# Fitting an antibody to the acidic face of Elongin-B

How can a protein grip a surface crowded with charge? This site on Elongin-B mixes aspartates and a glutamate with arginines and a few hydrophobic side chains. A binder must replace the water around the polar groups it covers, and a charge that suits one residue may repel its neighbor.

Target sequence: MDVFLMIRRKKLTIFTDAKDTTTVLELKKIIEGILKIPPQDQQLFNKDNTIMEDDRMLQDYGLTSATAKAQSPATVGLAVRESVDTFEHLELTPYSAPPDLPDVMKSQEANGQEQSS

Starting antibody Fv: VH: EVQLQESGPSLVKPSQTLSLTCSVTGDSVRRRAWSWIRKFPGNKLEYMGYIFSDGITAYHPSLKSRISITRDTSKNQYYLQLNSVTTEDTATYYCASPSGDVWGAGTTVTVSS VL: DIVLTQSPATLSVTPGDSVSLSCRASQSIDYMLHWYQQKSHESPRLLIKYADMLQSGIPSRFSGSGSGTDFTLSINSVETEDFGMYFCQQSYSSSYTFGGGTKLEIK

This is the structural model for those sequences.
């Protein structure tokens, strides 16, 4: 089943889609294709600020077609490695209004795109 | 900046329960999965098991009848309990993250009468 | 459980040699194989995840390859700090297992 995601890092927002059976590692590879950050330098966060483990599926974190819709994508936080031993702190800059969805996501079949705010 | 520190007895008698504590600093024990790994004399490693952020556990099949991994979010600690120990449980015990990027220094436990 | 068999048990080399360490799984584990280094009196250090994904801070002389049942850790031009134990570990099943280890020692 398709899931629609909003990957958020500080002021950056990326919209992408995946399957509920996509692993967290596979999602990190999708993000690598967009941001050129290798998976070992990524930390992904569920909505409760828990760190998403590479071997788990998105559905194991409650990311399903019912909770991650094209019209209402689910948020996944992204923190990037700063040094061998440290990742940046997860900071999501609030918007005064939600960012507009890409037209493709409004119509069902969204592709991942980088979006800076 | 995340640090793990094992604590507990260095000597346990056969048939008793081994209880170890891992103290977590620099992160919340609730935020990620945490594991216990041991190294036997002779440089053999065994992945004992782990506890996920939602509290679900997975254990090595050979230990499943006598192992328990639990956590206490108010103390920011997680625990290993191993029942009915024998001299074959003598090892250095490590707390670690399942991602493999964070390890404690290890604590040596000897099982001996 | 999934058995990982590492060979050779001991590998004696001179600094500057290039070496390959083998890990064989008792069943297909896809790419879910990871490599650790452990030196005396130290905790294990993660080198490679998912067969070939070199971790941050690990020298580029380390590389991994393989999938399914046969996996290889390669060290191009061994350095003196590379001597120690090397372990493979699988995460394909929820019951993670380690291989028996390969000791890399100076000839």
């Amino acid at each position: 089943m398709d899931v629609f995601l909003m990957i958020r890092r500080k002021k950056l927002t990326i919209f992408t889609d995946a399957k509920d059976t996509t692993t967290v590692l596979e999602l990190k590879k999708i993000i690598e294709g967009i941001l050129k950050i290798p998976p070992q330098d990524q930390q992904l966060f569920n909505k409760d600020n828990t760190i998403m483990e590479d071997d788990r599926m998105l559905q194991d974190y409650g990311l399903t077609s019912a909770t991650a819709k094209a019209q209402s994508p689910a948020t996944v936080g992204l923190a990037v490695r700063e040094s061998v031993d440290t990742f940046e702190h997860l900071e999501l800059t609030p918007y005064s209004a939600p960012p507009d969805l890409p037209d493709v996501m409004k119509s069902q079949e969204a592709n991942g795109q980088e979006q800076s705010s | 900046e995340v640090q793990l520190q094992e604590s507990g007895p260095s000597l346990v008698k056969p048939s008793q329960t081994l209880s170890l504590t891992c103290s977590v600093t620099g992160d919340s024990v609730r935020r990620r999965a945490w594991s216990w790994i041991r190294k036997f004399p002779g440089n053999k490693l065994e992945y004992m098991g782990y506890i996920f952020s939602d509290g679900i556990t997975a254990y090595h099949p050979s230990l499943k009848s006598r192992i328990s991994i639990t956590r206490d979010t108010s103390k920011n600690q997680y625990y290993l309990q191993l029942n009915s120990v024998t001299t074959e449980d003598t090892a250095t015990y490590y707390c670690a993250s399942p991602s493999g990027d964070v390890w404690g220094a290890g604590t040596t436990v000897t099982v001996s009468s | 459980d999934i058995v990982l068999t590492q060979s050779p048990a001991t590998l004696s080399v001179t600094p500057g040699d290039s070496v390959s360490l083998s890990c064989r799984a008792s069943q297909s584990i896809d790419y879910m194989l990871h490599w650790y280094q452990q030196k005396s009196h130290e905790s294990p250090r993660l080198l490679i995840k998912y067969a070939d994904m070199l971790q941050s801070g690990i020298p580029s002389r380390f590389s991994g390859s393989g999938s399914g049942t046969d996996f290889t850790l390669s060290i191009n031009s061994v350095e003196t700090e590379d001597f120690g134990m090397y372990f493979c570990q699988q995460s394909y099943s929820s019951s993670y297992t380690f291989g028996g280890g390969t000791k890399l020692e100076i000839k």

All structures and binding outcomes here are computed predictions, not measurements. Antibody residues carry H: or L: for the heavy or light chain and are numbered sequentially along each. Target residues have no prefix. Each step mutates the parent, the best design so far.

## The heavy-chain loops and CDR-L2

Step 1. In CDR-H1, H:R31 rests on F45, hydrogen-bonds to the N49 backbone and pairs backbones with I51. Does the H:R31N variant hold the target as well as the parent?

Prediction: No, far less well. No reliable bound arrangement emerges. Asparagine is probably too short to reproduce arginine's reach and packing.

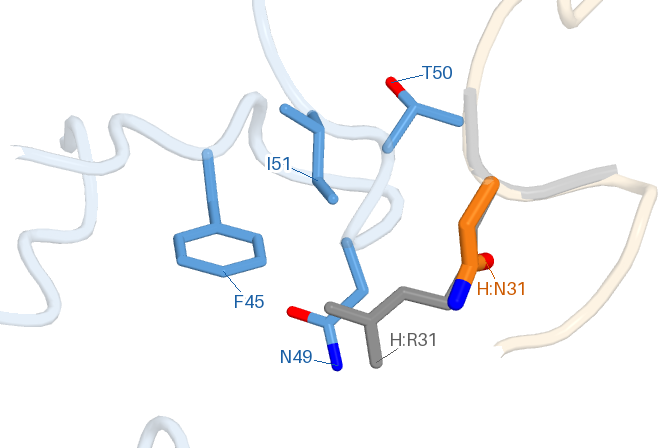
H:R31N overlaid on the parent's pose near F45, N49, T50 and I51, with the old side chain gray, the new one orange and target residues blue. These views use one predicted model apiece and draw its polar contacts as dashes; a bond that most other predictions lack is treated as absent in the text.

Step 2. H:A33 packs against E53 and bonds to it through its backbone, H:F52 touches E53 and R56, and L:Y50 lies against L25, D54 and D55, hydrogen-bonding to D55. Does H:A33D/H:F52M/L:Y50I raise binding?

Prediction: It doesn't; it lowers it. H:D33 forms a salt bridge with R56 but sits near the like-charged E53. H:M52 keeps only R56, and L:I50 loses D54 and the hydrogen bond. Repulsion and lost aromatic contacts may outweigh the new salt bridges.

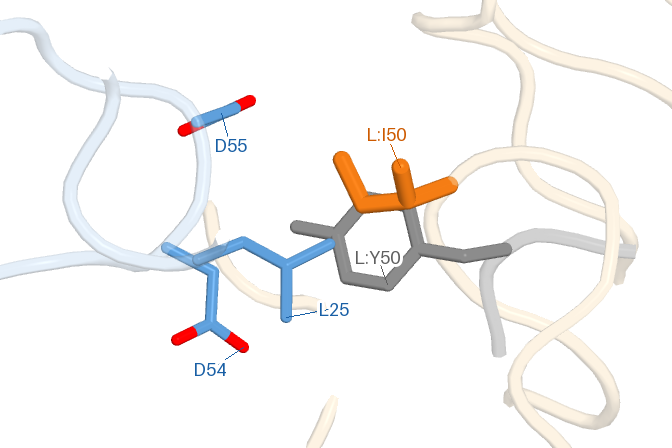
L:Y50I beside L25, D54 and D55.

Step 3. H:R31 contacts F45, N49 and I51, H:R32 leans on I51, and L:S56 in CDR-L2 hydrogen-bonds to D41 and R81. Does H:R31V/H:R32I/L:S56V strengthen the hold?

Prediction: No, binding gets much weaker. The antibody finds no dependable placement. Three polar side chains become branched hydrocarbons, plausibly a poor match for this surface, though their effects cannot be separated.

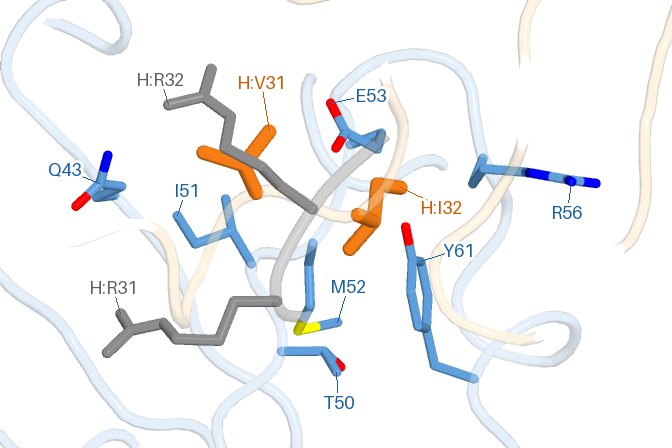
H:R32I and H:R31V overlaid on the parent's pose near I51, E53 and R56.

## CDR-L3 and the loop around I51

Step 4. L:S91 in CDR-L3 hydrogen-bonds to D55. Does binding survive L:S91L intact?

Prediction: No, it weakens sharply. The complex cannot be modelled with confidence. Leucine likely crowds the carboxylate while offering it no polar partner.

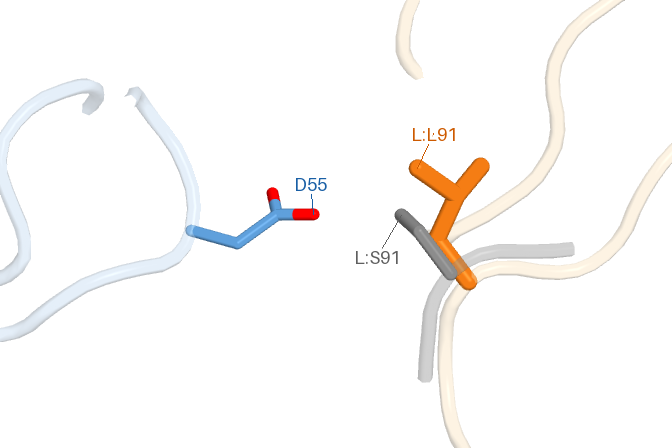
L:S91L overlaid on the parent's pose beside D55.

Step 5. H:S53 in CDR-H2 sits against T50, and L:Y96 grazes D55. Is H:S53I/L:Y96A a gain, a loss or neutral?

Prediction: A large loss. No convincing binding geometry remains. Isoleucine may be too bulky beside T50, or removing the tyrosine ring may leave a gap.

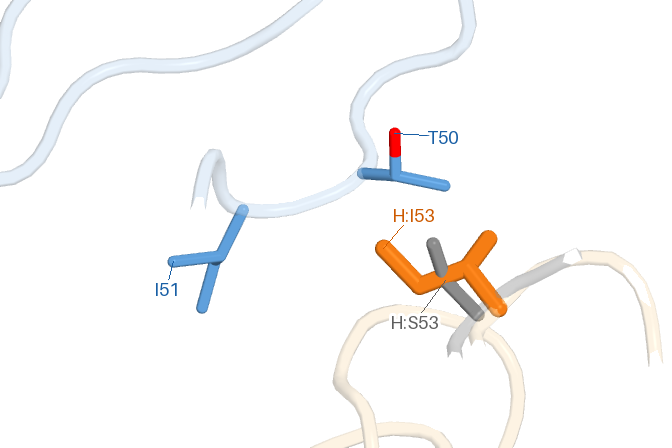
H:S53I overlaid on the parent's pose near T50 and I51.

Step 6. H:R31 lies on F45, L:Y31 in CDR-L1 brushes L25 and E26, and L:S56 bonds to D41 and R81. Does the H:R31W/L:Y31W/L:S56H variant hold on as well as the parent?

Prediction: No, much less well. Its position on the target is uncertain. The rigid rings may fit poorly, and every variant so far that replaces H:R31 has fared badly.

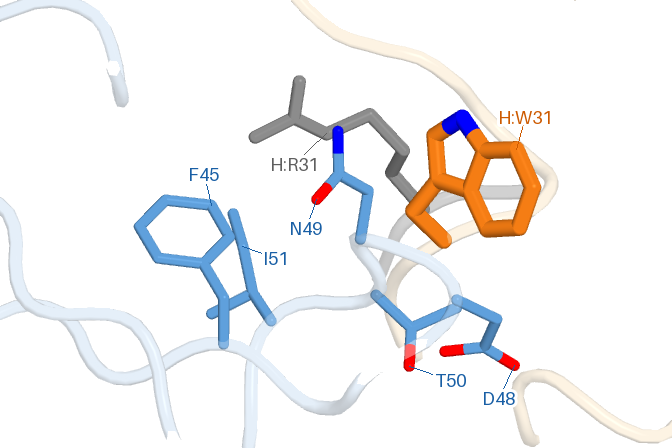
H:R31W overlaid on the parent's pose near F45, N49 and I51.

## The D41 edge and CDR-H2

Step 7. H:D101 in CDR-H3 has no lasting target contact, while L:S56 bonds to D41 and R81. Does H:D101R/L:S56R raise binding?

Prediction: It does, and this variant becomes the parent. L:R56 forms a salt bridge with D41, H:R101 hydrogen-bonds to the V84 backbone, and L:Y96 gains a bond to D55. Both arginines lie near the positive R81, but the new pairings apparently outweigh that cost. Neither mutation can be credited alone.

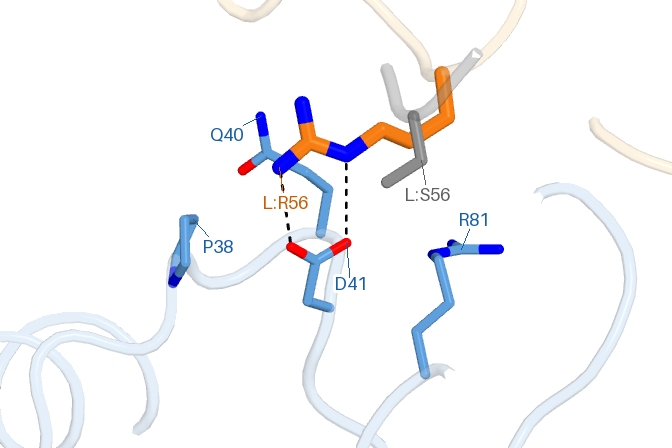
L:S56R among P38, Q40, D41 and R81.

Step 8. H:F52 now touches R56 and Y61. Does H:F52Y strengthen the hold?

Prediction: Yes, it strengthens binding, and the tyrosine is carried forward. It packs against E53, D55 and R56 and hydrogen-bonds to D55, while L:Y50 loses its own bond there. Salt bridges also appear from H:R32 to E53 and from H:D54 to R56. The added hydroxyl probably anchors the ring and settles its neighbors.

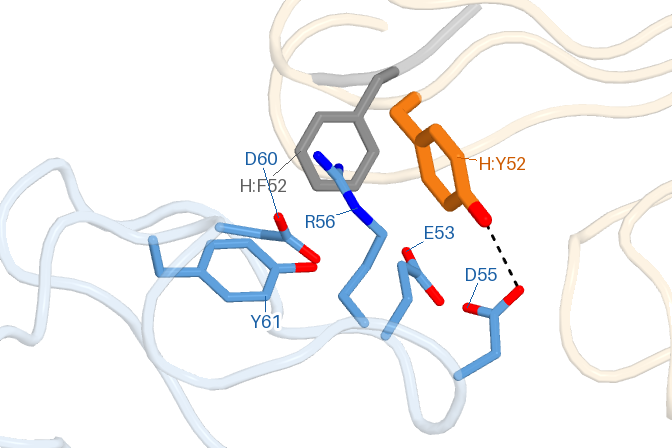
H:F52Y near E53, D55, R56 and Y61.

Step 9. H:S53 still touches T50, and L:Y31 now packs on L25 and hydrogen-bonds to K29. Does binding survive H:S53K/L:Y31L intact?

Prediction: No, it weakens greatly. No trustworthy complex forms. As in step 5, a larger residue at H:53 may not fit, although losing the tyrosine could also be responsible.

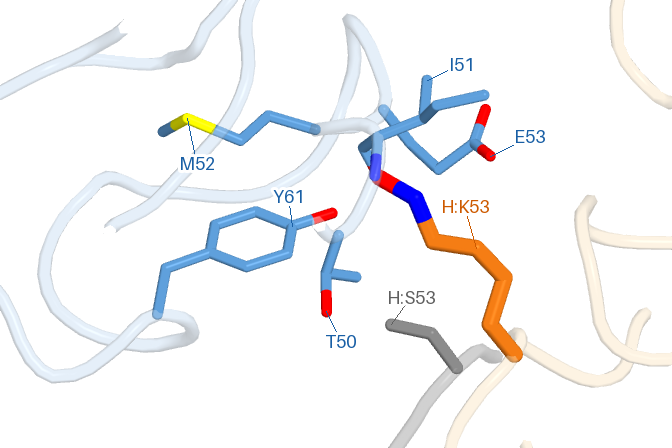
H:S53K near T50, I51 and E53.

## CDR-L2 along Q40, and CDR-H3

Step 10. L:R56 lies against Q40 and V84 and pairs with D41, close to R81. Is L:R56F a gain, a loss or neutral?

Prediction: A loss. Phenylalanine packs on R81, S83 and V84, but the salt bridge disappears, as does a hydrogen bond from L:Q55 to Q40. Pairing with D41 seems worth more than relieving the repulsion from R81.

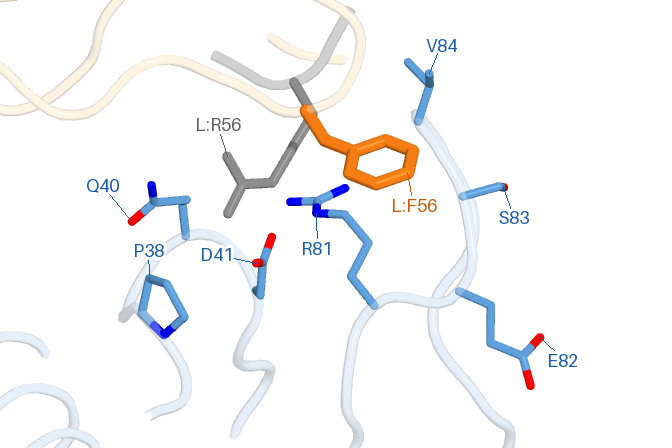
L:R56F near Q40, D41, R81, S83 and V84.

Step 11. L:M53 rests against Q40. Does the L:M53I variant hold on as well as the parent?

Prediction: No, it holds on less well. Isoleucine only skims Q40, and L:R56 loses its packing there too. The shorter, branched side chain may reach Q40 less easily in this parent.

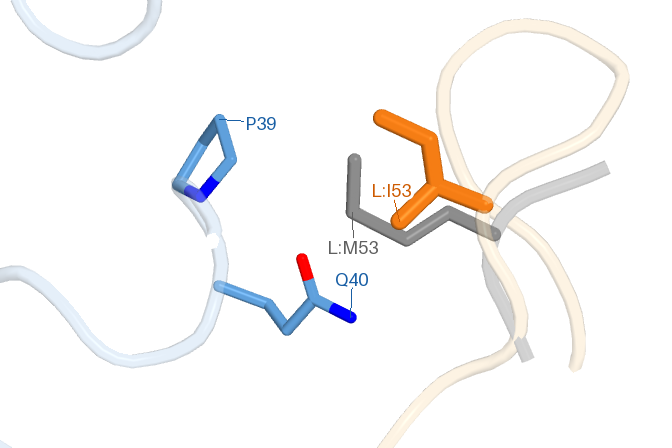
L:M53I beside P39 and Q40.

Step 12. H:R30 hydrogen-bonds to the D48 backbone, H:P98 in CDR-H3 makes no regular target contact, and L:M53 touches Q40. Does H:R30K/H:P98R/L:M53I raise binding?

Prediction: It doesn't; it lowers it considerably. H:R98 forms salt bridges with E53 and D55, while H:R32 loses its bridge to E53. L:I53 packs on Q40, but H:K30 gives up D48 and hardly reaches T50. That lost backbone bond may contribute, and new salt bridges alone are evidently no guarantee.

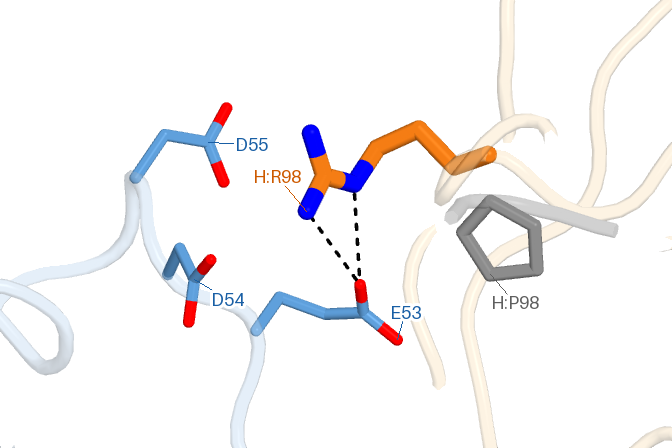
H:P98R beside E53, D54 and D55.

## Around E53 and D55

Step 13. H:R32 packs on I51 and pairs with E53, while L:Y31 touches L25 and bonds to K29. Does H:R32H/L:Y31F strengthen the hold?

Prediction: No, binding gets far weaker. Both replacements keep the packing but lose the polar interaction. Leaving E53 without a positive partner is one plausible cause, and the missing hydroxyl is another.

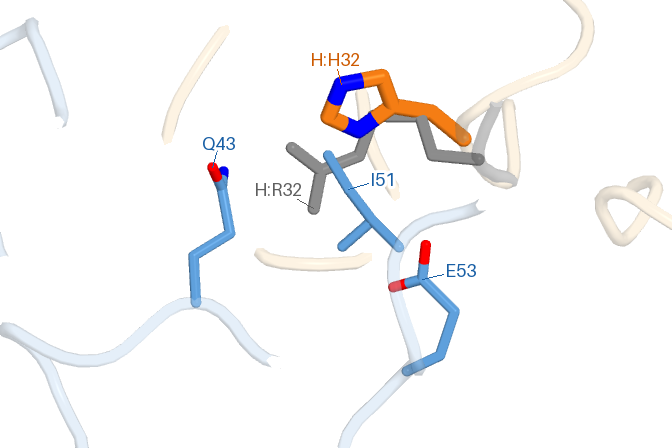
H:R32H near Q43, I51 and E53.

Step 14. H:R32 contacts I51 and E53, H:S53 touches T50, and the backbone of L:L54 bonds to Q40. Does binding survive H:R32I/H:S53E/L:L54F intact?

Prediction: No, it drops steeply. The contacts with I51, T50 and Q40 persist, but the antibody shifts and the E53 salt bridge is gone. Removing a positive charge and adding a negative one probably suits this acidic loop poorly.

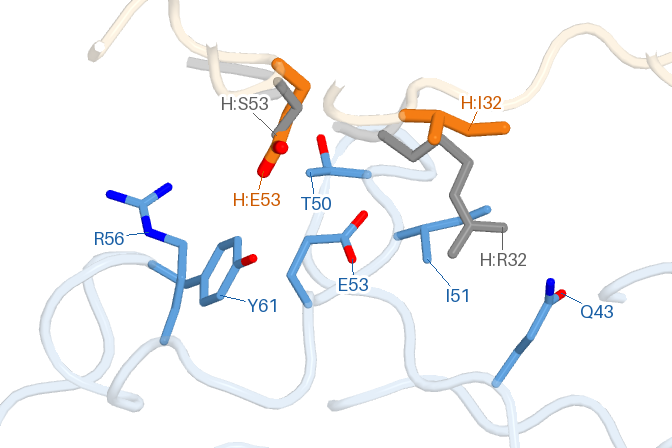
H:S53E and H:R32I near T50, I51, E53 and R56.

Step 15. H:Y52 lies across E53, D55 and R56 and hydrogen-bonds to D55. Is H:Y52R a gain, a loss or neutral?

Prediction: A large loss. The arginine ends up near the target's R56 without pairing with either acid, and the salt bridges from H:R32 and H:D54 vanish. Repulsion and loss of the ring likely explain the result.

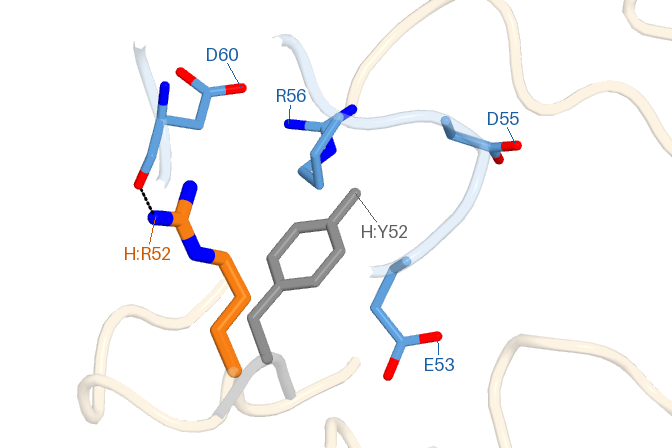
H:Y52R near E53, D55, R56 and D60.

Step 16. Neither H:A58 in CDR-H2 nor H:P98 has a persistent target contact, and L:M53 touches Q40. Does the H:A58G/H:P98R/L:M53I variant hold on as well as the parent?

Prediction: Yes, and even better, so all three mutations are kept. H:R98 bridges E53 and D55 as H:R32 releases E53, L:I53 packs on Q40, and H:G58 stays out of contact. The double salt bridge is a likely contributor, yet step 12 had it too. The two variants differ only in keeping H:R30 and adding H:G58 here, so either or both must matter.

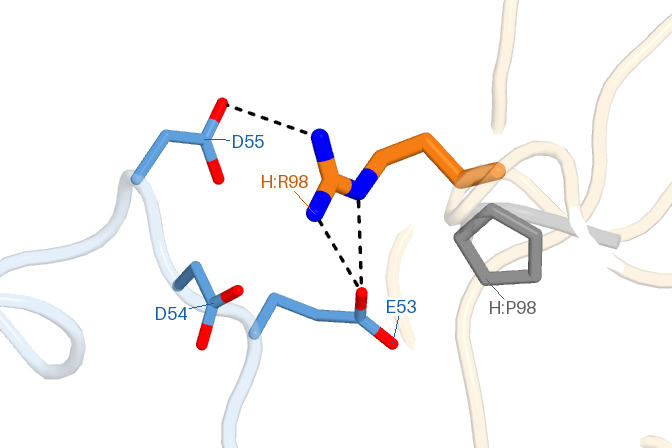
H:P98R near E53, D54 and D55.

## What this surface asks of a binder

The best design comes from step 16. It carries H:F52Y/H:A58G/H:P98R/H:D101R/L:M53I/L:S56R and is predicted to bind far better than the starting antibody, with a confidently modelled interface.

Final sequence: VH: EVQLQESGPSLVKPSQTLSLTCSVTGDSVRRRAWSWIRKFPGNKLEYMGYIYSDGITGYHPSLKSRISITRDTSKNQYYLQLNSVTTEDTATYYCASRSGRVWGAGTTVTVSS VL: DIVLTQSPATLSVTPGDSVSLSCRASQSIDYMLHWYQQKSHESPRLLIKYADILQRGIPSRFSGSGSGTDFTLSINSVETEDFGMYFCQQSYSSSYTFGGGTKLEIK

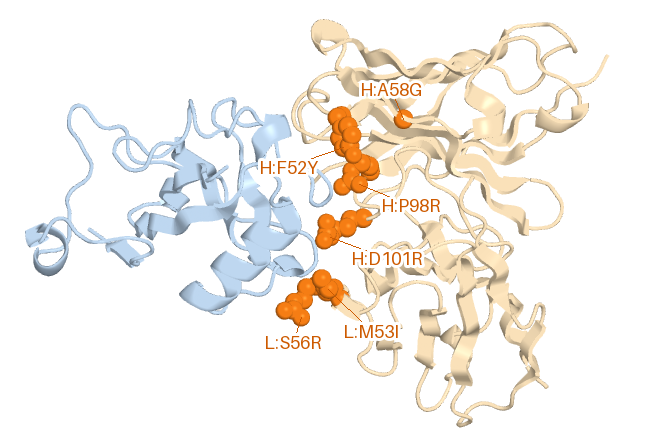
The whole final complex, with the target pale blue, the binder pale orange and side chains that differ from the start as orange spheres.

At the center, the predictions favor positive charge and hydrogen-bond donors facing E53 and D55, supplied by H:R98, H:Y52 and L:Y96. The neighboring target R56 suits an aromatic ring at H:52 and an acid at H:54. At the edge, D41 favors arginine over phenylalanine at L:56, despite the nearby R81.

They also favor keeping H:R31 and H:R32 against I51, small residues at H:33, H:53 and L:91, and tyrosine at L:50, and probably H:R30 as well. Apart from H:R31 and L:S91, that evidence comes from combined mutations. Isoleucine at L:53 is tolerated in combination but unfavorable alone.

The changes to avoid, on these predictions, are arginine at H:52, added acids near E53, and hydrophobic replacements that strip a carboxylate of its partner.